The target is the bacterial phosphocarrier protein HPr: MSNVAPSAQAVLNICNQRGLHARASAKFVKLASEFESEIQVTRDGVTVDARSIMGLLMLGAGIGCGVEVKAEGPDAAEAVAALTDLVARRFDEDQ

The starting antibody Fv, with VH and VL each numbered sequentially: VH: QVQLVQSGAEVKKPGASVKVSCKASGYTFTFHSIHWVRQAPGQGLEWMGYIVPYDDETKYNEKFKGKATMTSDTSASTAYMELSSLRSDDTAVYYCARITTNGVFLFYWGQGTTVTVSS VL: DIVMTQSPSTLSASVGDRVTITCKASQSVSNYLAWYQQKPGKAPKLLISDASKLQSGVPSRFSGSGSGTEFTLTISSLQPDDFATYFCQQAYSWPLTFGQGTKLEIK

The predicted pose of the binder on its target:
Amino acid sequence: MSNVAPSAQAVLNICNQRGLHARASAKFVKLASEFESEIQVTRDGVTVDARSIMGLLMLGAGIGCGVEVKAEGPDAAEAVAALTDLVARRFDEDQ
Amino acid sequence: QVQLVQSGAEVKKPGASVKVSCKASGYTFTFHSIHWVRQAPGQGLEWMGYIVPYDDETKYNEKFKGKATMTSDTSASTAYMELSSLRSDDTAVYYCARITTNGVFLFYWGQGTTVTVSS
Amino acid sequence: DIVMTQSPSTLSASVGDRVTITCKASQSVSNYLAWYQQKPGKAPKLLISDASKLQSGVPSRFSGSGSGTEFTLTISSLQPDDFATYFCQQAYSWPLTFGQGTKLEIK
């Protein structure tokens, strides 16, 4: 018998000049923490918790990199959608 | 389903101000940016900026700094744009818009609010 | 600001025609380009994202191509519903900018 939690995933293409650096990662963590779902971020086979600023920094995702975001939980679709918006607006950076 | 419903048409005199509202439904308002785009009569589209209700982060097209002020009320799921010191060349249709859930371009649009500034 | 210049400004065509609208950017925008359709009194409708990705529910007669500084929207066989104004828009840098529009009219 399966008790499958709702899930959602997307590949987010980093488009800000500095990529997933300290300030961008802090924004990512802050937003991810608003959701109940578990959220994981994967790049090049390395998976980290979206709530770990050190984990996100370790991914080293620069401009042009894709990161896979996978959420599981009651608000998974909204979590992925919110993080998509943040990446699309370049973490609110000018470039 | 995502909907953006804007306030009704406004007629204003030069020097006045106007506040256009954009009420969102069908998604969690707090976590998505709301963009504002204007279209003068018979003209093209101009991006004015966005607001993020979650933390009130804003980005303005430099052309509209000092003219436009974007705010939001999360409890009402409503974004606002106020235009100050209105002139006749502020006459336009003003749209609110949002990206799709997994894209980067404006997919969901309000119906538009016509602001007419007549002297 | 990146200036987006569309040509032609107005295009007259008949049902069944193949039409092409071009959009030129003042500097490279990579593939961060969208095409919108707008009918009188209505909000714009997103047709194509990322230069060539057709949006769900958009007829397959629409296609987009190009990268860098030159982009093309093509309608392979014009239908009555396609008479509208078309805009390109870059999302490569702030501010987001639109082309001036191409009005597609019935001949």

All structures and effects on binding described here come from computer prediction, not from laboratory measurement.

What does VL Y92H do to the starting design?

Result: The calculation favors it, and this candidate becomes the template, the design on which further substitutions are made and judged. Tyrosine and histidine at this CDR-L3 position both hydrogen-bond to target Arg90 through their backbone, so the contacts do not explain the gain.

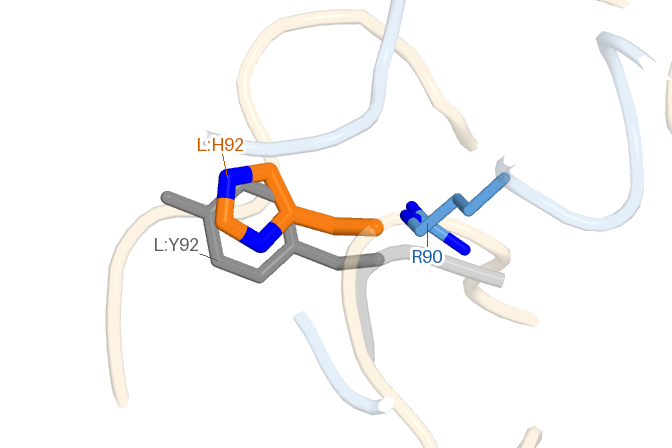
VL Y92H beside target Arg90, with the old side chain in gray, the new one in orange and the target in blue. These views use one predicted model apiece and draw its polar contacts as dashes; the text follows the consensus of the predictions, so the two can differ.

How does VH V52P fare in CDR-H2?

Result: It is strongly disfavored. VH Val52 rests against target Arg89, whereas the proline candidate yields no reliable model of the complex. Proline restricts the backbone and removes its amide hydrogen, which may distort the loop.

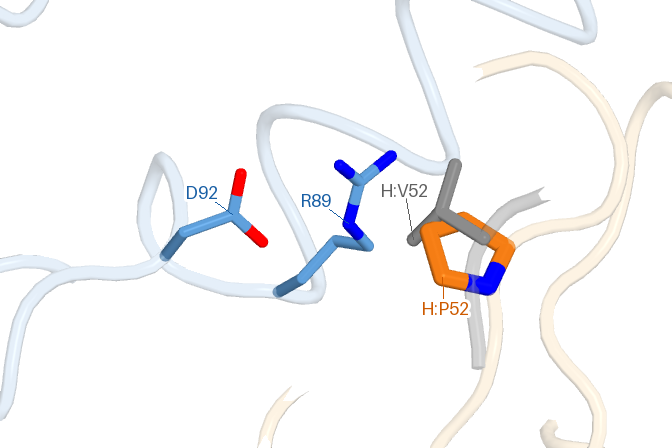
VH V52P near target Arg89 and Asp92.

What happens with VH Y50L, in the same loop?

Result: The calculation disfavors it by a wide margin. VH Tyr50 lies against target Arg89 and hydrogen-bonds to target Asp92. With leucine, the antibody cannot be placed with confidence, plausibly because both the broad ring and its hydroxyl are gone.

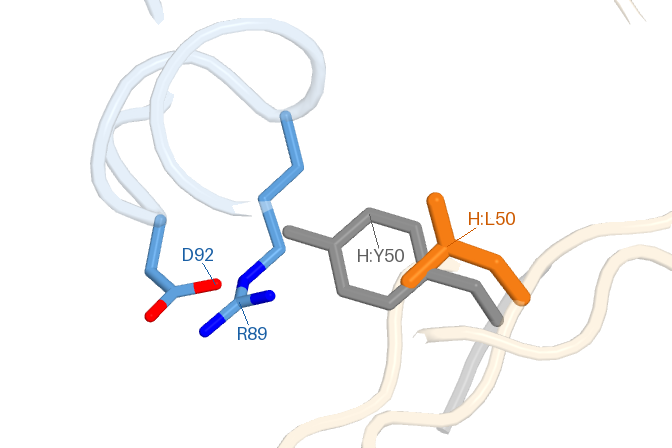
VH Y50L with target Arg89 and Asp92.

How does VH T28R + VH K59Y + VH I99T + VL A91Q compare with the template?

Result: This candidate is disfavored. VH Arg28 replaces a hydrogen bond to target Glu78 with packing against target Phe35 and Glu78 and a salt bridge to target Asp75. VH Tyr59 trades a salt bridge with target Asp94 for a hydrogen bond and packing. VH Thr99 loses most contact with target Asp85, and VL Gln91 loses the backbone hydrogen bond to target Arg90. The losses may outweigh the gains, but no single substitution can be blamed.

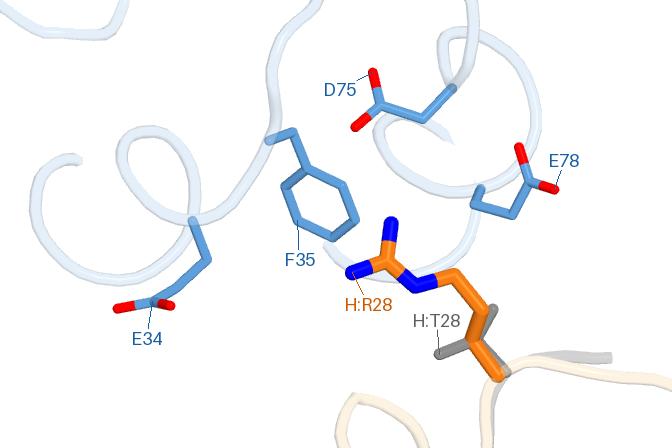
VH T28R among target Glu34, Phe35, Asp75 and Glu78.

What is the effect of VH T100L in CDR-H3?

Result: Leucine is disfavored. Neither residue keeps a steady hold on HPr, so direct contacts leave the outcome unexplained.

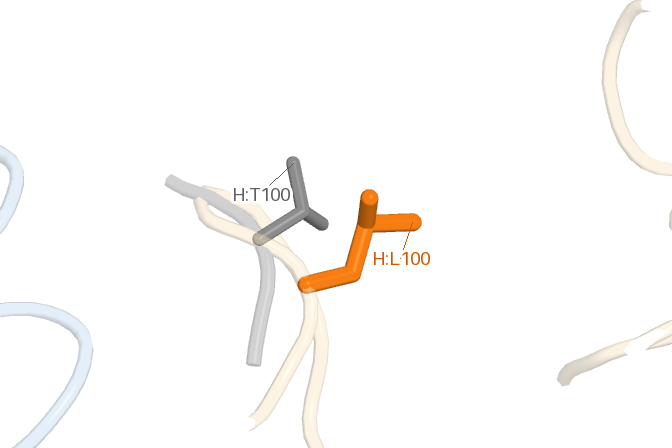
VH T100L, with no target residue near enough to draw.

Where does VH H32F + VH V52A + VH N102E + VL L96Y stand?

Result: The calculation disfavors the set. VH Phe32 adds contact with target Asp85, VH Ala52 stays against target Arg89, and VH Asp55 gains a salt bridge to that arginine. VH Glu102 and VL Tyr96 make little or no contact. Meanwhile, VH Phe31 shifts from target Leu31 and Glu34 toward Glu78, which loses its hydrogen bond with VH Thr28. This rearrangement of CDR-H1 may be the cost.

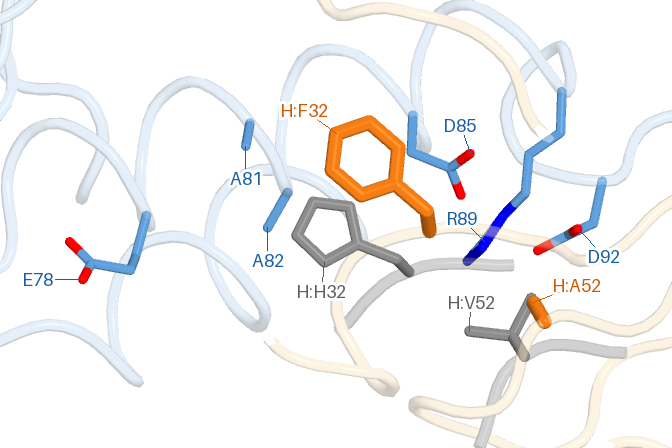
VH H32F + VH V52A with target Ala81, Asp85, Arg89 and their neighbors.

What comes of VH S33N in CDR-H1?

Result: It is heavily disfavored. VH Ser33 hydrogen-bonds to target Asp85 through both backbone and side chain, and the asparagine candidate has no trustworthy bound structure. Although also polar, asparagine is probably too long to preserve that close arrangement.

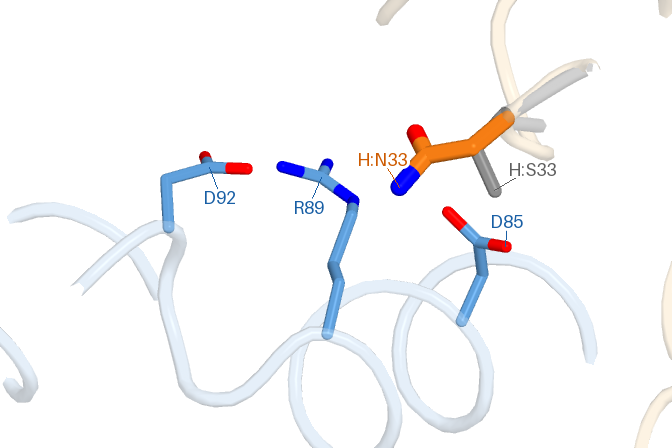
VH S33N overlaid on the template's pose, with target Asp85, Arg89 and Asp92.

How is VH T28I + VH F31D + VH I99F + VH N102D judged?

Result: The calculation strongly disfavors it. No dependable complex emerges. In the template, VH Phe31 sits against target Leu31, Glu34, Phe35 and Ala82, a largely nonpolar patch with an acidic edge that should suit aspartate poorly. Isoleucine also lacks the hydroxyl that VH Thr28 can offer target Glu78. The individual effects cannot be separated.

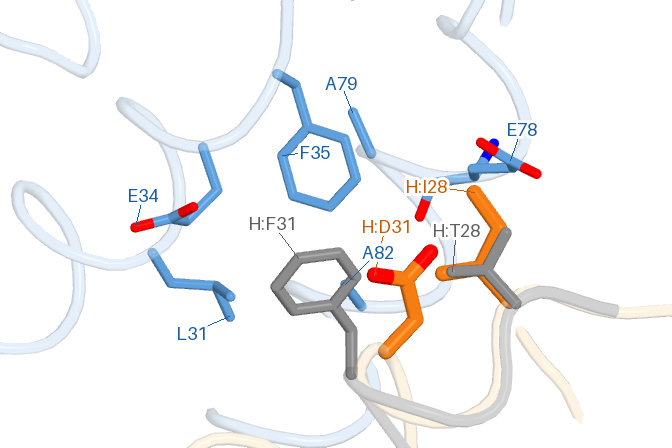
VH F31D + VH T28I overlaid on the template's pose, with target Leu31, Glu34, Phe35, Glu78 and Ala82.

What about the charge reversal VH E57R in CDR-H2?

Result: It is sharply disfavored. VH Glu57 lies against target Asp92, so a positive charge might look attractive, yet the arginine candidate's placement is uncertain. Target Lys27, which forms a salt bridge with the glutamate in the starting model, and nearby target Arg89 may repel it.

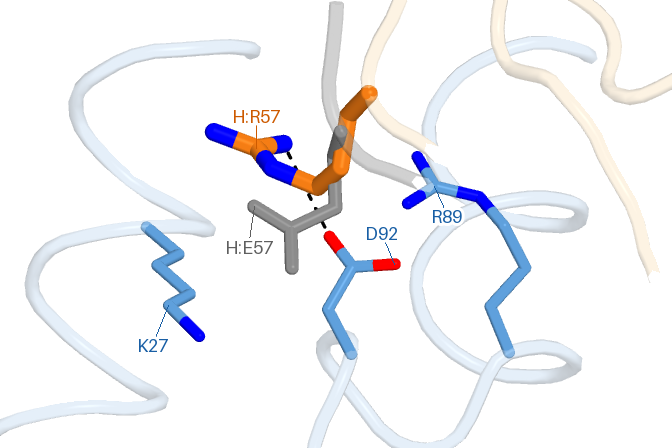
VH E57R with target Lys27, Arg89 and Asp92.

How does the calculation treat VH V104A in CDR-H3?

Result: Alanine is favored, and this candidate becomes the template. Valine presses against target Ala88, while alanine only grazes it. VH Ile99 now reaches that residue and VL Tyr32 meets target Cys15, though VH Thr101 leaves target Ala81. The smaller side chain may let neighboring residues settle more comfortably.

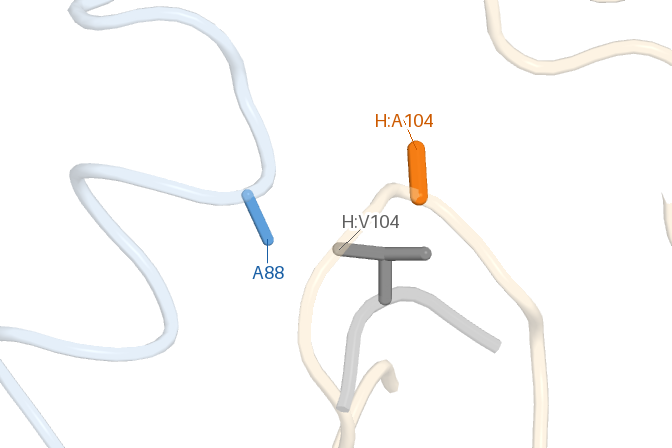
VH V104A beside target Ala88.

What follows from VH T30K in CDR-H1?

Result: The calculation is essentially indifferent, and the template stays. Threonine has no lasting contact with HPr, and lysine merely brushes target Glu34, apparently too lightly for their opposite charges to matter.

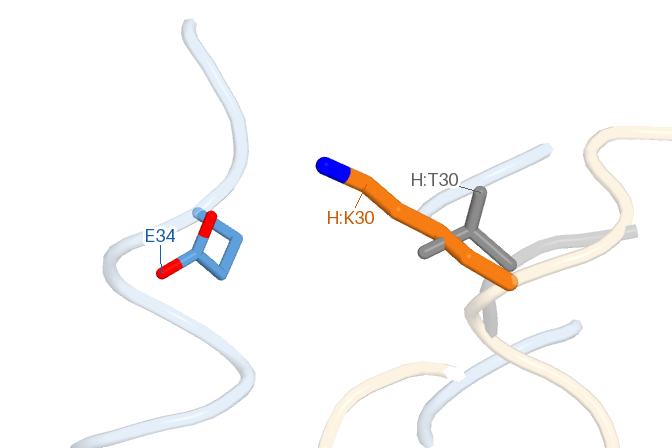
VH T30K near target Glu34.

How does VH H32D + VH V52S + VH T100E + VH A104S perform?

Result: This combination is strongly disfavored. Its bound arrangement is too uncertain to interpret. It alters residues touching target Ala81, Arg89 and Ala88, and VH Asp32 would bring negative charge near target Asp85, one possible cause among several.

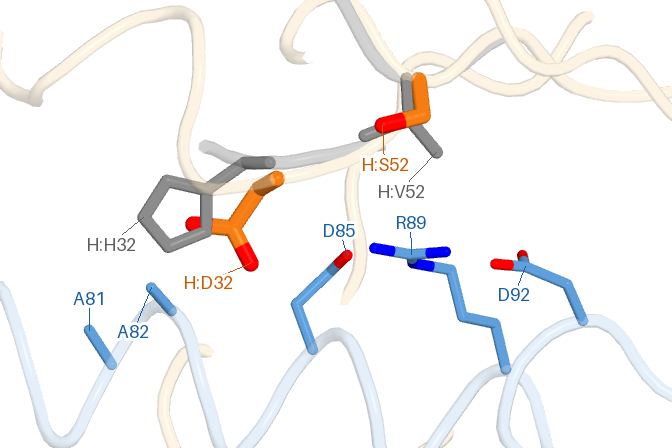
VH H32D + VH V52S overlaid on the template's pose, with target Ala81, Asp85 and Arg89.

What does VL L96D do in CDR-L3?

Result: The calculation disfavors it. Leucine makes no steady contact, whereas aspartate forms a salt bridge with target Arg90. VH Thr101 also gains a backbone hydrogen bond to target Thr84, and VH Ala104 replaces VH Ile99 against target Ala88. Removing water from the new charge may cost more than these contacts return.

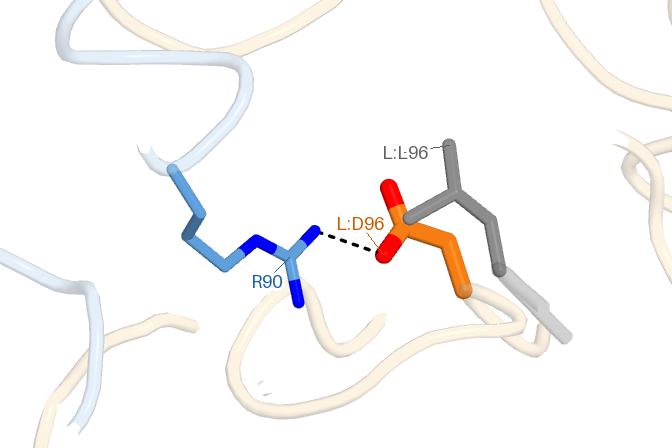
VL L96D beside target Arg90.

How does VH V52S fare alone?

Result: It is disfavored. Serine hydrogen-bonds to target Arg89 where valine packs against it. VH Ile99 also loses its packing against target Ala88, and VH Asp55 approaches the like-charged target Asp92. In this setting, the hydrogen bond seems insufficient compensation.

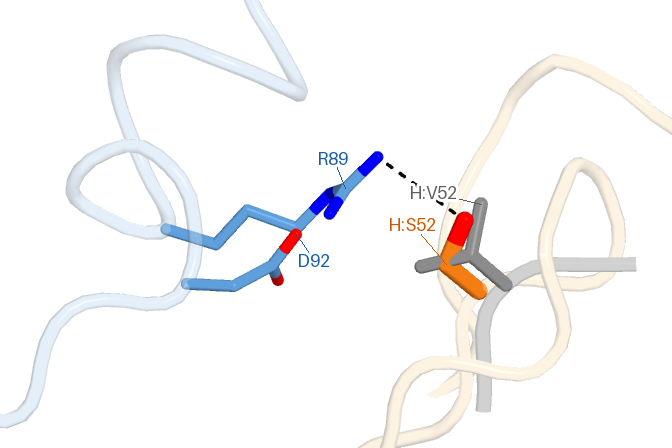
VH V52S with target Arg89 and Asp92.

What happens with VH T30K + VH V52S + VH I99L + VH T100E?

Result: The calculation favors this candidate, which becomes the template. VH Lys30 now forms a salt bridge with target Glu34, VH Ser52 hydrogen-bonds to target Arg89, and VH Tyr54 gains a hydrogen bond to the backbone of target Lys30. VH Leu99 only skims target Asp85 and Ala88, and VH Glu100 has no steady partner. Since VH T30K alone is neutral and VH V52S alone is disfavored, the gain may reflect cooperation or the CDR-H3 substitutions; none can be credited individually.

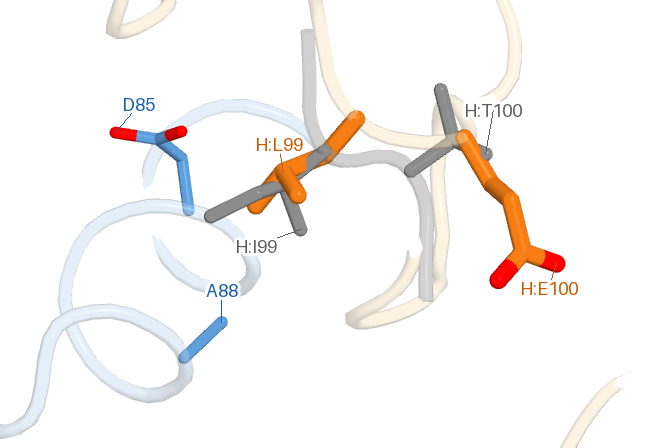
VH I99L + VH T100E with target Asp85 and Ala88.

Where does VH T28D + VH Y50R + VH E57R + VH G103R stand?

Result: It is disfavored by a large margin. The model finds no convincing way to seat it on HPr. VH Asp28 would face the acidic target Glu78, VH Arg50 and Arg57 would add positive charge near target Arg89 and Lys27, and VH Arg103 would add bulk beside target Thr84 and Ala88. Any of these could contribute.

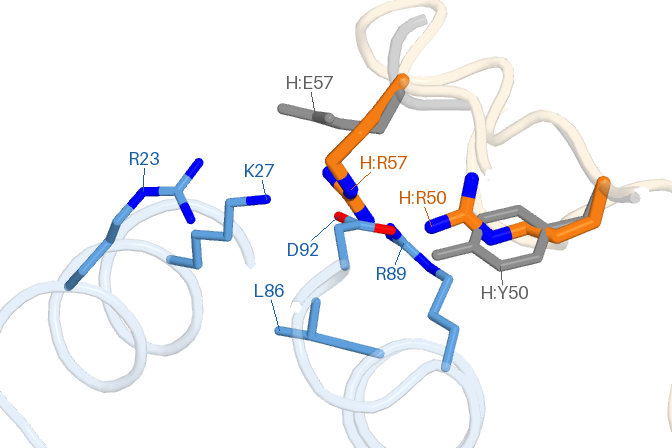
VH E57R + VH Y50R overlaid on the template's pose, with target Arg23, Lys27, Arg89 and Asp92.

What is the effect of VL W94T in CDR-L3?

Result: Threonine is disfavored. VL Trp94 spreads across target Arg89, Arg90 and Asp94 and hydrogen-bonds to the backbone of target Glu93. Threonine offers only a hydrogen bond to the backbone of target Asp94, so the lost ring surface is the likely cost.

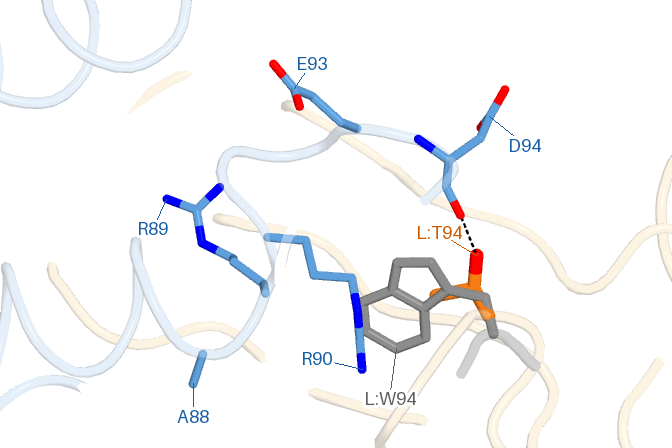
VL W94T with target Arg89, Arg90, Glu93 and Asp94.

How does VH Y50K compare with the template?

Result: The calculation strongly disfavors it. Lysine replaces the hydrogen bond to target Asp92 with a salt bridge, but puts positive charge beside target Arg89, where the ring lay. VH Glu57 also loses its salt bridge to target Lys27, and VH Tyr54 its hydrogen bond to target Lys30. Together with the leucine result, this suggests the site needs tyrosine's pairing of a flat surface with an uncharged polar tip.

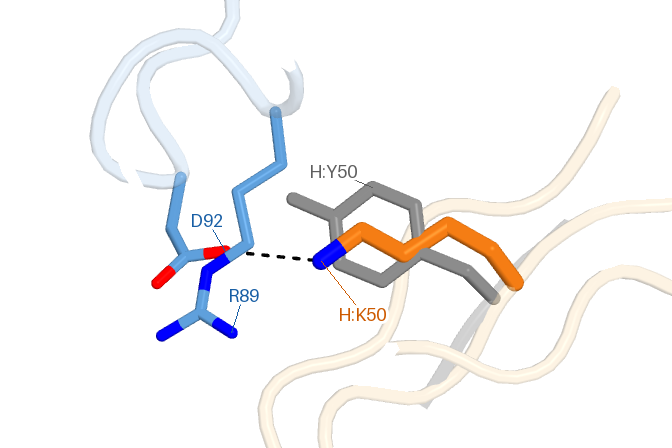
VH Y50K with target Arg89 and Asp92.

The best candidate overall, strongly favored over the start by the calculation and confidently modelled, carries VH T30K + VH V52S + VH I99L + VH T100E + VH V104A + VL Y92H: VH: QVQLVQSGAEVKKPGASVKVSCKASGYTFKFHSIHWVRQAPGQGLEWMGYISPYDDETKYNEKFKGKATMTSDTSASTAYMELSSLRSDDTAVYYCARLETNGAFLFYWGQGTTVTVSS VL: DIVMTQSPSTLSASVGDRVTITCKASQSVSNYLAWYQQKPGKAPKLLISDASKLQSGVPSRFSGSGSGTEFTLTISSLQPDDFATYFCQQAHSWPLTFGQGTKLEIK

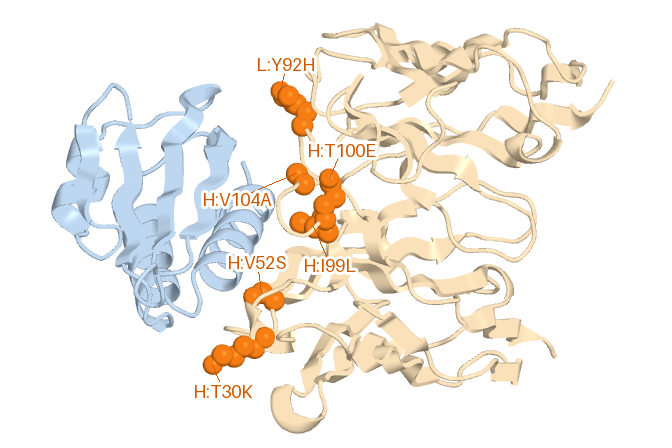
The whole final complex, with HPr in pale blue, the antibody in pale orange and side chains that differ from the start as orange spheres.

What does HPr want from a binder?

The predictions favor aromatic side chains at the main contacts: VH Phe31 on the patch around target Leu31 and Phe35, VH Tyr54 at target Glu34, VH Tyr50 at target Arg89 and Asp92, and VL Trp94 across target Arg89 and Arg90. They also favor a small hydrogen-bonding residue, VH Ser33, at target Asp85. In the best model, the backbones of VL Ala91 and His92 hold target Arg90, while VH Lys30, Glu57 and Lys59 pair with target Glu34, Lys27 and Asp94, respectively. Alanine is preferred to valine at VH 104, and serine at VH 52 is favored only alongside other substitutions.

The predictions argue against proline at VH 52, a longer side chain at VH 33, aspartate at VL 96, and removing the rings at VH 50 or VL 94. They also disfavor positive charge at VH 50 or 57, probably because target Asp92 has basic neighbors. A new salt bridge alone does not ensure better predicted binding on a surface where opposite charges lie so close together.